# A nanobody interface with the RNAP delta factor

The target was the RNAP delta factor from Erysipelotrichaceae.

Target sequence: MKQPMIDVAYEVLKETNGDLVFIDLFNAVCERNELTESQKEDRIAQFYTDLSLDGRFVCMDNNSWDIKSRHRYEEVRKANLSDILIDDEMMMEE

Starting nanobody, numbered sequentially along the chain: QVQLVESGGGLVQAGGSLRLSCAASGSIANAKKLGWYRQAPGKQRELVAAILGGILLVYADSVKGRFTLSRDNAKNTVYLQMNSLKPEDTAVYYCNVLLRREYWGQGTQVTVSS

Structure prediction before any mutation:
């Protein structure tokens, strides 16, 4: 049984010494789960959605992705310095 | 709480064109995903076109070269220009926007007759 793509993405990033640009992460996951080209086309947008909503991941500049635990210290520091910065997405949800 | 309102659907002859619009009740400028899905009777909902991370355009292979996704951030509106329509494009088309959560429109019917 193949793992869900989102869990494979977590494993890929744990094995990598750094972040990956989205398309490289997606292709690595697809290779491990042996997706056909048709399956890739069908799943890329949902994978992006799952990645974006999963709390284990963070999006960096240039659409690179990493596991959030590598950035926990820096996120705490940014929160302390940038309390006045408001994410547009958070404001929209309000 | 973002509401999405689609318009522009209808009946058109094969070879014709339609432009779908999706007006959002809030800003879409920082949306993680903007796009359109469709669902034909008896089939699963499928991606038609999306912008991922604000920069990566993806299209279903069946619509490449015929459909164009665009947006107007000032109007909080997403568009789908559909040219050279075929009967197999007949479906309900759903606007889709991903912010902190995923939002869907109610859908607009597109029917392409031969």
């Amino acid at each position: 049984m193949k793992q869900p793509m989102i869990d494979v993405a977590y494993e890929v990033l744990k094995e990598t010494n750094g972040d990956l640009v989205f398309i490289d992460l997606f292709n690595a996951v697809c290779e491990r789960n042996e997706l056909t080209e048709s399956q890739k086309e069908d799943r890329i947008a949902q994978f992006y959605t799952d990645l974006s909503l999963d709390g284990r991941f963070v999006c960096m500049d240039n659409n690179s992705w990493d596991i959030k635990s590598r950035h926990r210290y820096e996120e705490v520091r940014k929160a302390n310095l940038s309390d006045i910065l408001i994410d547009d997405e958070m404001m929209m949800e309000e | 709480q973002v509401q999405l309102v689609e318009s522009g659907g209808g009946l058109v002859q094969a070879g014709g064109s339609l432009r779908l619009s999706c007006a959002a009740s809030g800003s879409i400028a920082n949306a993680k995903k903007l796009g359109w899905y469709r669902q034909a009777p008896g089939k699963q909902r499928e991606l038609v076109a999306a912008i991922l991370g604000g920069i990566l355009l993806v299209y279903a292979d069946s619509v490449k070269g015929r459909f164009t996704l665009s947006r107007d951030n000032a109007k909080n509106t997403v568009y789908l220009q559909m040219n050279s329509l075929k009967p197999e494009d007949t479906a309900v088309y759903y606007c889709n926007v991903l912010l902190r959560r995923e939002y869907w429109g109610q859908g607009t019917q597109v029917t392409v007759s031969s």

All structures and binding outcomes described here were computed predictions, and none was measured experimentally.

## CDR1 and CDR2 beside target F22, Y48 and T49

The first mutant changed K to I at position 33 in the binder's CDR1, where the lysine formed a hydrogen bond to T49 on a target helix. Predicted binding was reduced, and the starting design remained the template, the best design so far. I33 lay against target Y48 and T49 but could not form the hydrogen bond. Its branched, nonpolar side chain may have fitted this partly polar surface poorly.

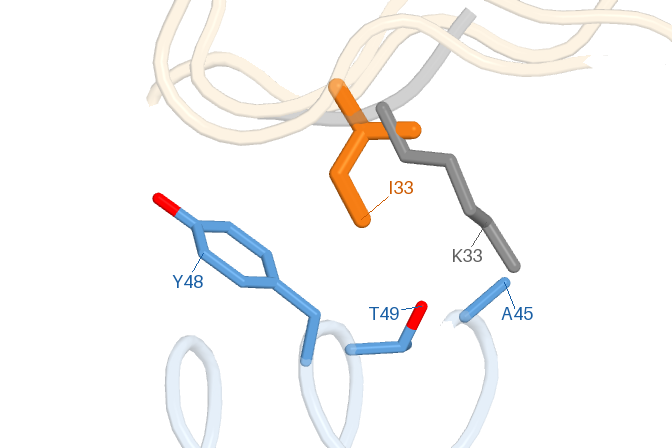
K to I at position 33 near target A45, Y48 and T49, with the old side chain gray, the new one orange and target residues blue. Here and below, any dashes link polar atoms that lie close in one sampled model; the description keeps to bonds found in a majority of the models.

In CDR2, G to I at position 53 replaced a glycine that only grazed target Y48 and N63. The mutation was computed to be strongly unfavorable, and no reliable binding pose emerged. Glycine takes little room and permits unusual backbone angles, either of which the loop may have needed.

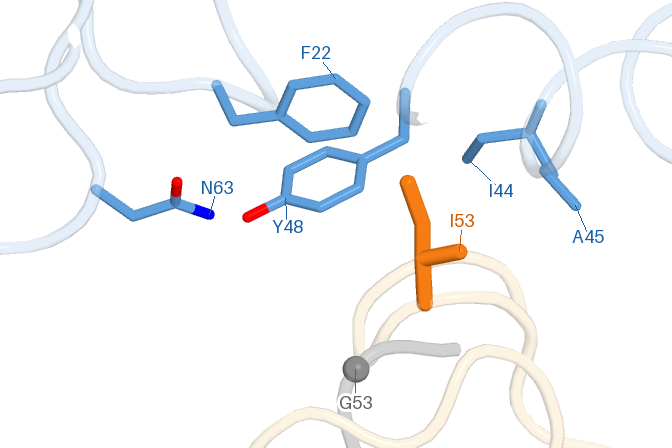
G to I at position 53, with target F22, I44, A45, Y48 and N63.

K to A at position 33 cut the hydrogen-bonding partner of target T49 back to a methyl group. Predicted binding was essentially unchanged, and the template kept its lysine. The binder shifted, with A33 resting on target Y48. The hydrogen bond thus appeared dispensable, suggesting that isoleucine had been penalized for its shape.

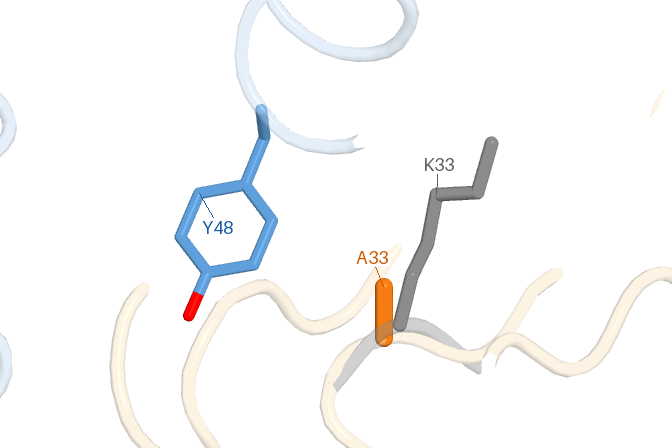
K to A at position 33 beside target Y48, with the old binder laid onto the new pose.

The next mutant carried L to I at position 56, a CDR2 site that leaned on target F22. It outperformed the starting design in silico and became the template. I56 still met F22, so the contacts did not explain the gain. Branching closer to the backbone may have steadied the loop or matched the aromatic ring more closely.

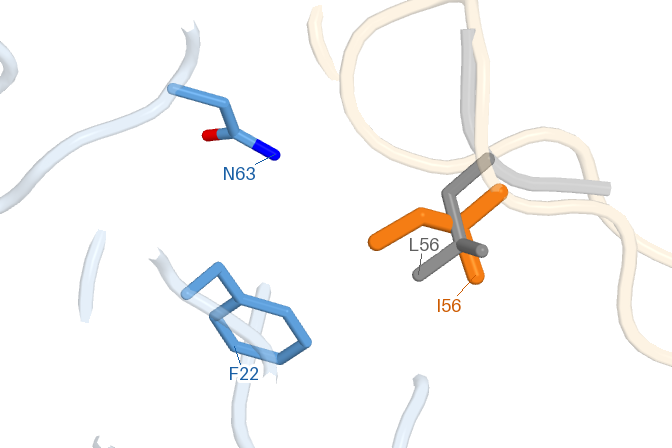
L to I at position 56, with target F22 and N63.

I to M at position 56 then replaced this new partner of target F22 with a longer, unbranched side chain. Computed binding went down, and I56 was retained. Methionine also reached F22. Since leucine, isoleucine and methionine all supplied a hydrophobic contact, their differences probably arose from shape and flexibility, with methionine having the most freedom to lose on binding.

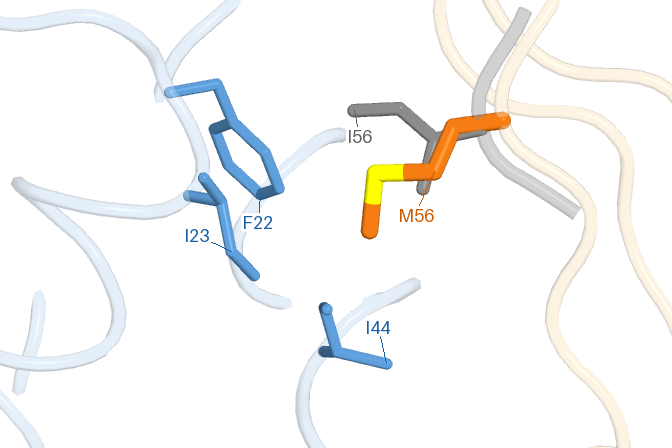
I to M at position 56 near target F22, I23 and I44, with the old binder laid onto the new pose.

L to F at position 52 enlarged a CDR2 residue that sat against I44, A45 and Y48 on one face of a target helix. Predicted binding was greatly reduced. The mutant could not be placed with confidence, so its contacts were unknown. Within this particular loop sequence, the rigid ring may have been hard to accommodate.

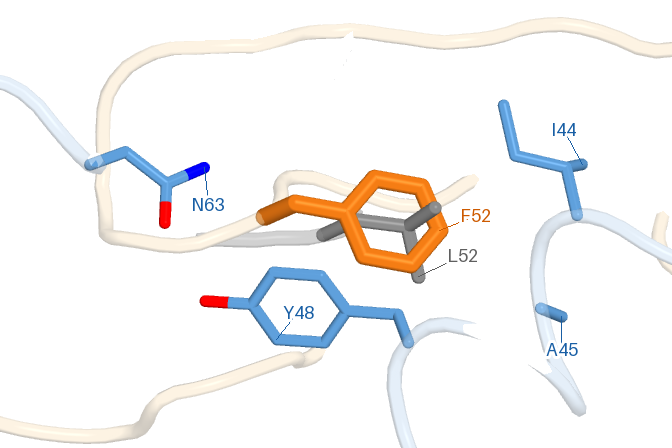
L to F at position 52, with target I44, A45, Y48 and N63.

Back in CDR1, K to S at position 33 exchanged the lysine bonded to target T49 for a small polar residue. Computed binding stayed about level, and the template was kept. Like alanine, S33 touched target Y48 and made no hydrogen bond to T49. A small side chain seemed to serve about as well here as a long, flexible one.

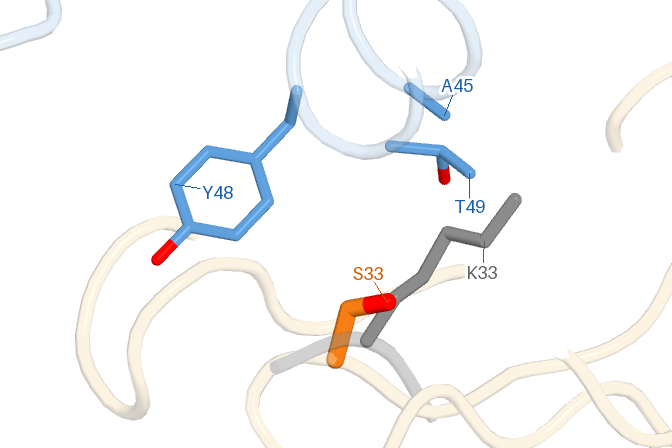
K to S at position 33, with target A45, Y48 and T49.

## CDR2 and its neighbors along target I44, A45 and Y48

A double mutant combined L to F at position 52 with L to P at position 57. Binder L52 had contacted target I44, A45 and Y48, whereas L57, also in CDR2, had no consistent partner. The pair was predicted to impair binding severely and gave no dependable pose. Proline restricts the backbone and removes an amide hydrogen, but its own effect was unclear because F52 alone had already caused a large loss.

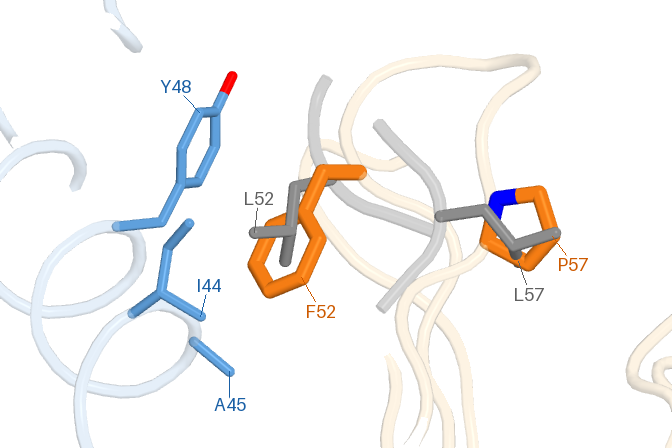
L to F at position 52 and L to P at position 57, laid onto the earlier pose near target I44, A45 and Y48.

Another mutant paired K to N at position 32 with L to V at position 52. In the template, K32 of CDR1 brushed target Y48 and S52, and L52 covered target I44, A45 and Y48. This mutant underperformed in silico. It adopted a different pose, in which N32 touched target C59 and hydrogen-bonded to the backbone of M60, while V52 retained only Y48. The new contacts apparently did not repay the reduced coverage of the helix, although the effects of the two mutations could not be separated.

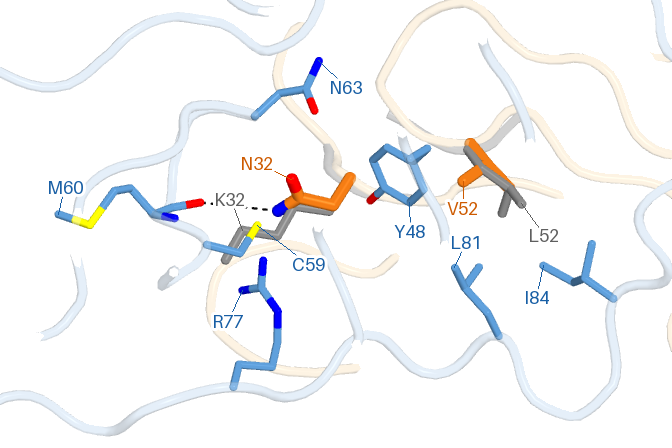
K to N at position 32 and L to V at position 52 near target Y48, C59, M60 and N63, with the old binder laid onto the new pose.

L to V at position 52 was next joined by G to Y at position 53. These replaced the leucine lying on target I44, A45 and Y48 and the glycine skimming target Y48 and N63. Computed binding fell steeply, and the pose was uncertain. Moving bulk from one position to its neighbor may have distorted the loop, but neither mutation could be blamed alone.

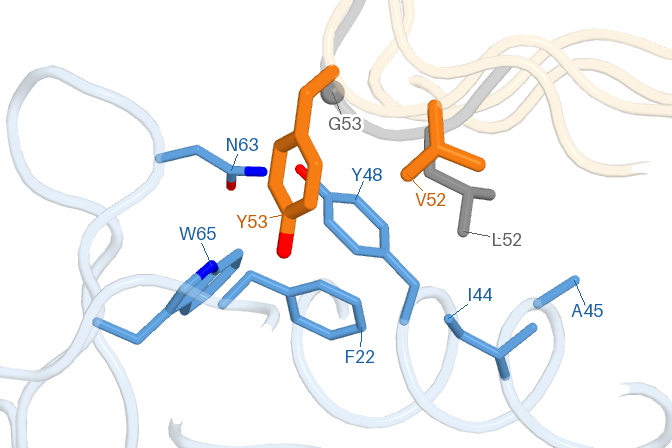
L to V at position 52 and G to Y at position 53, laid onto the earlier pose near target F22, I44, A45, Y48, N63 and W65.

G to R at position 53 put a long, charged side chain where glycine had lightly touched target Y48 and N63. It was computed to be highly unfavorable. R53 made only glancing contact with target Y48, N63 and I86, and binder I56 lost its packing against target F22. A side chain here therefore seemed able to disturb other parts of CDR2 while adding little itself.

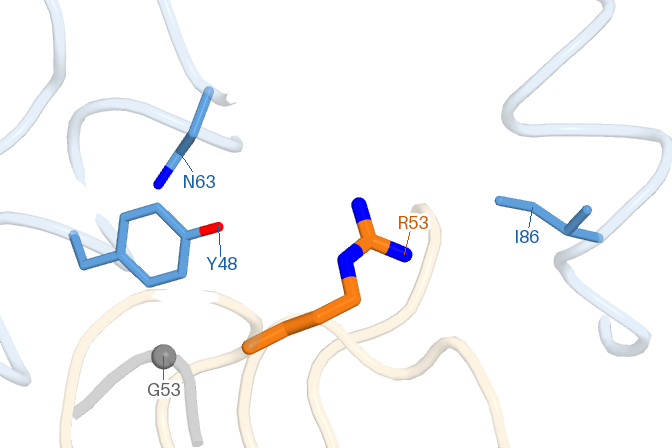
G to R at position 53, with target Y48, N63 and I86.

With L to M at position 52, the residue facing target I44, A45 and Y48 stayed hydrophobic and similar in size but lost its branch. The mutant underperformed the template by a wide margin in silico, and no trustworthy pose was found. Hydrophobicity alone was apparently insufficient at this site, where a defined shape may have helped to seat the loop.

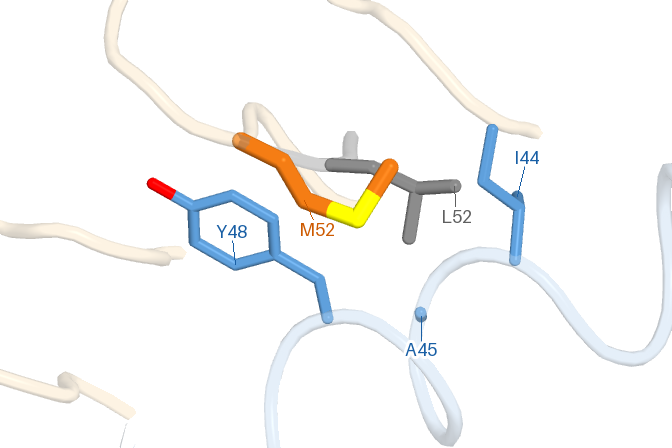
L to M at position 52, with target I44, A45 and Y48.

Farther along CDR2, V to Y at position 58 replaced a compact residue that rested on target I44. Predicted binding was sharply reduced. The binder's placement was unresolved, leaving no contacts to explain the loss. One possibility was that the much larger phenol ring crowded the helix where valine had fitted.

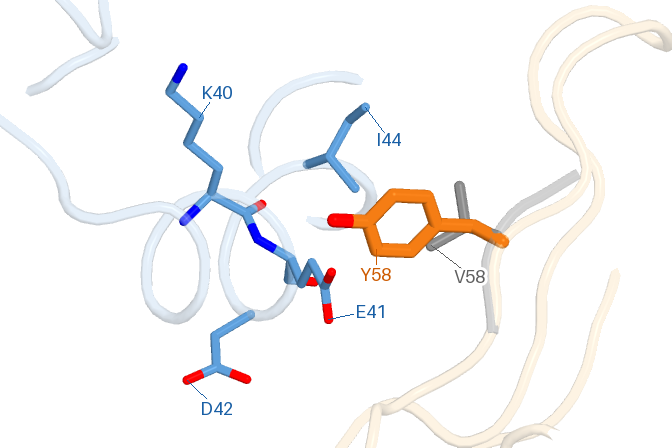
V to Y at position 58, with target K40, E41, D42 and I44.

## CDR3 and CDR2 near target Y48, T49 and L53

In CDR3, E to S at position 102 removed a negative charge from a residue that made only marginal contact with target T49. The mutation was predicted to impair binding greatly, and it left no well-defined pose. So faint a contact did not account for the result. The glutamate may instead have supported the conformation of CDR3 or its local balance of charge.

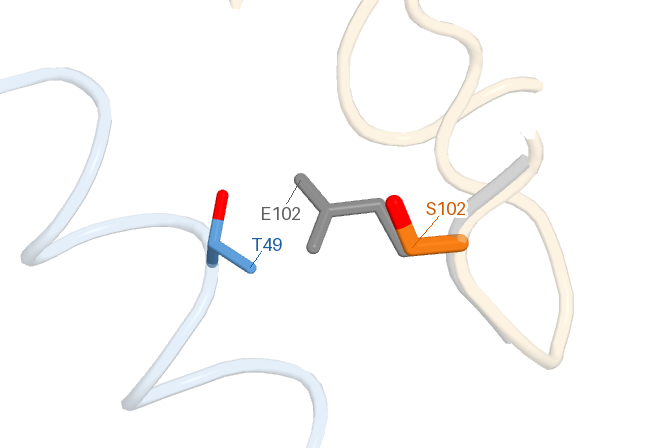
E to S at position 102, laid onto the earlier pose beside target T49.

G to S at position 53 added a small polar side chain to the CDR2 glycine at the edge of target Y48 and N63. Computed binding dropped far below that of the template, with no reliable pose. Small, branched and charged replacements had now all been costly, which pointed to a need for glycine's backbone freedom or for the very close approach it allows.

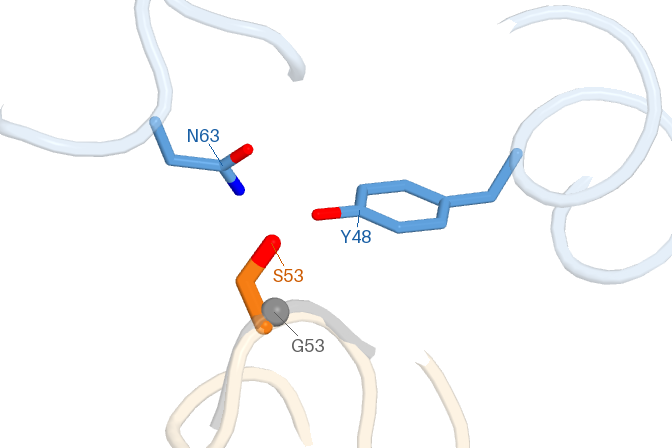
G to S at position 53, laid onto the earlier pose beside target Y48 and N63.

R to K at position 100 preserved a positive charge in CDR3. The arginine had lain against target M90 in the starting design, but in the current template it merely brushed target L53. The exchange was computed to be strongly unfavorable. The pose shifted, and K100 touched L53 just as lightly, so the contacts offered little explanation. Arginine's longer reach or flat guanidinium group may have mattered beyond its charge.

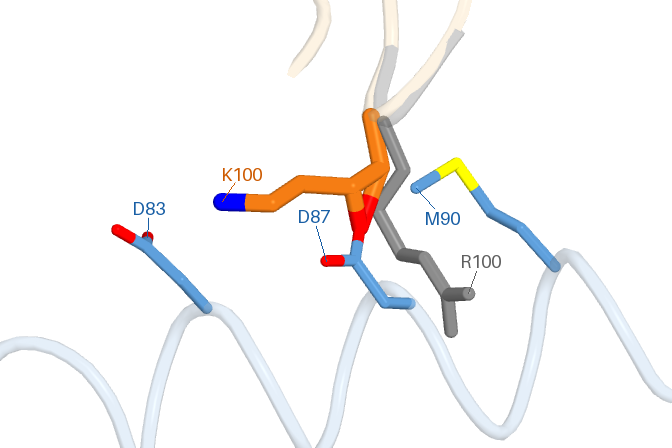
R to K at position 100 near target D83, D87 and M90, with the old binder laid onto the new pose.

## CDR2 and CDR1 around target Y48 and N63

The next mutant combined L to F at position 52 with I to T at position 55, both in CDR2. L52 had rested on target I44, A45 and Y48, while I55 had no persistent target contact. Predicted binding was greatly improved, and this mutant, which also carried I56, became the template.

In a shifted pose, F52 kept the leucine's partners, reached target F22 and formed a backbone hydrogen bond with N63 on a target strand. T55 also hydrogen-bonded to N63. Elsewhere, binder I56 gained contact with N63, framework D61 gained a backbone hydrogen bond with target E41, and binder R100 settled against target M90.

Because F52 alone had been strongly unfavorable on the same template, T55 made the difference in its presence. The threonine's hydroxyl plausibly anchored the loop in a position where the ring could fit among the target's aromatic residues. T55 was never tested alone, so how much F52 added remained unknown.

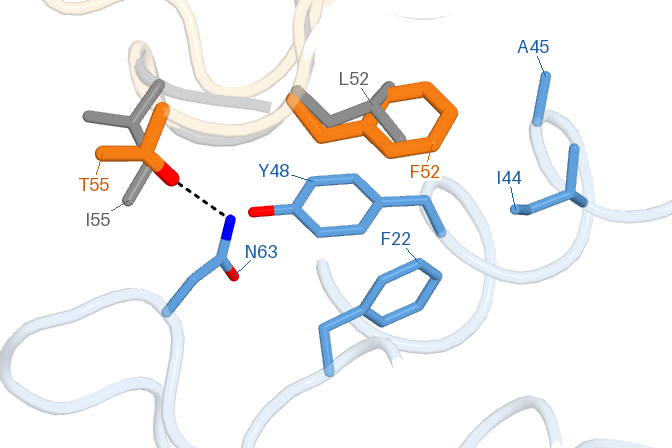
L to F at position 52 and I to T at position 55 near target F22, I44, A45, Y48 and N63, with the old binder laid onto the new pose.

On this template, K to I at position 32 replaced a CDR1 lysine in slight contact with target Y48 and S52. Computed binding went down steeply, and the mutant had no credible pose. The lysine's sparse contacts did not explain this. Its charge may have complemented the acidic target at a distance, or its flexibility may have suited the loop.

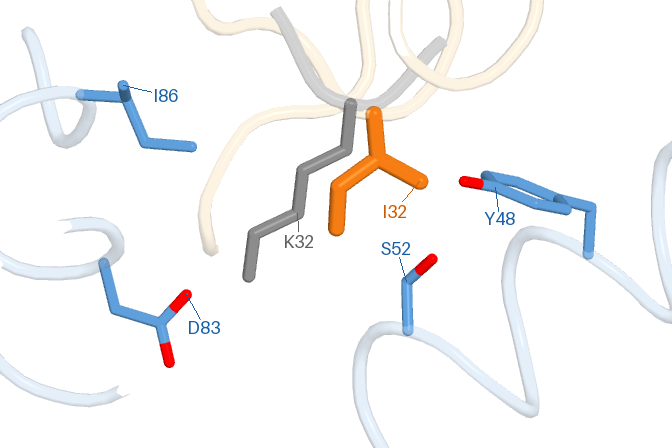
K to I at position 32, laid onto the earlier pose near target Y48, S52, D83 and I86.

G to Y at position 26 was tried together with F to Y at position 52. G26 in CDR1 had grazed M92 in a target loop, while F52 contacted target F22, I44, A45 and Y48 and shared a backbone hydrogen bond with N63. The mutant underperformed heavily in silico and could not be positioned reliably. A hydroxyl may have been costly to bury in the largely nonpolar site, or losing the glycine may have altered CDR1, and the result did not distinguish between these.

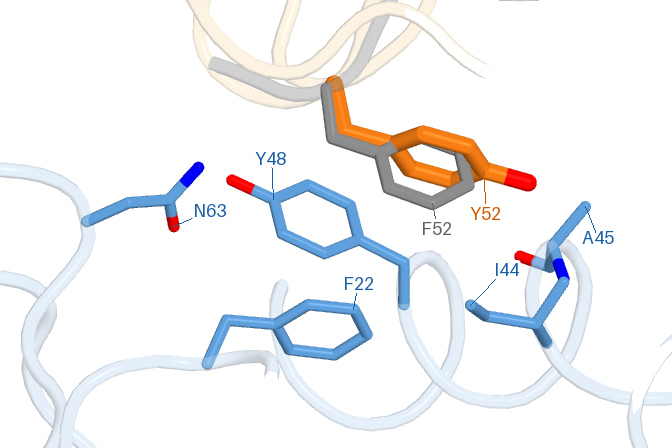
F to Y at position 52, laid onto the earlier pose near target F22, I44, A45, Y48 and N63.

## The interface as a whole

The best design carried L to F at position 52, I to T at position 55 and L to I at position 56. Its predicted binding was greatly improved over the start, and its interface was modelled with confidence.

Final sequence: QVQLVESGGGLVQAGGSLRLSCAASGSIANAKKLGWYRQAPGKQRELVAAIFGGTILVYADSVKGRFTLSRDNAKNTVYLQMNSLKPEDTAVYYCNVLLRREYWGQGTQVTVSS

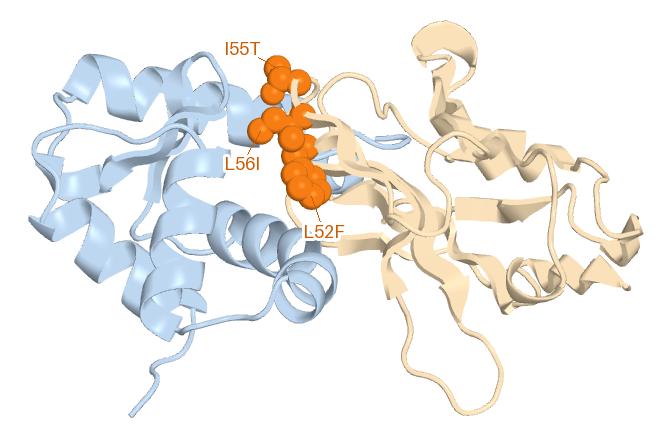
The whole final complex, with the target pale blue, the binder pale orange and side chains that differ from the start as orange spheres.

The predictions favored a binder whose CDR2 covered the hydrophobic surface of target F22, I44, A45 and Y48 while offering hydrogen bonds to N63. Phenylalanine at position 52 was favored only alongside the small, polar T55, and without that partner leucine was the best residue tried. Position 53 called for glycine, whose backbone hydrogen-bonded to target Y48 in the final complex. At position 56, branched isoleucine was preferred to leucine or methionine, and it finished against target F22, I23 and N63.

Around this center, binder L47 met target A45, binder D61 formed a backbone hydrogen bond with target E41 despite their like charges, and binder N30 touched target I86. In CDR3, L98 lay on target T49 and L53, and R100 on target D87 and M90. Of these binder positions only 100 was varied, and arginine was much preferred to lysine. Position 33 was more tolerant, accepting alanine or serine in place of the lysine bonded to target T49.

The predictions argued against any side chain at position 53, methionine at 52 or 56, isoleucine at 33 and a bulky tyrosine at 58. They also favored keeping the charged binder residues K32 and E102, where the single replacements tried caused large losses in computed binding even though the original residues scarcely met the target.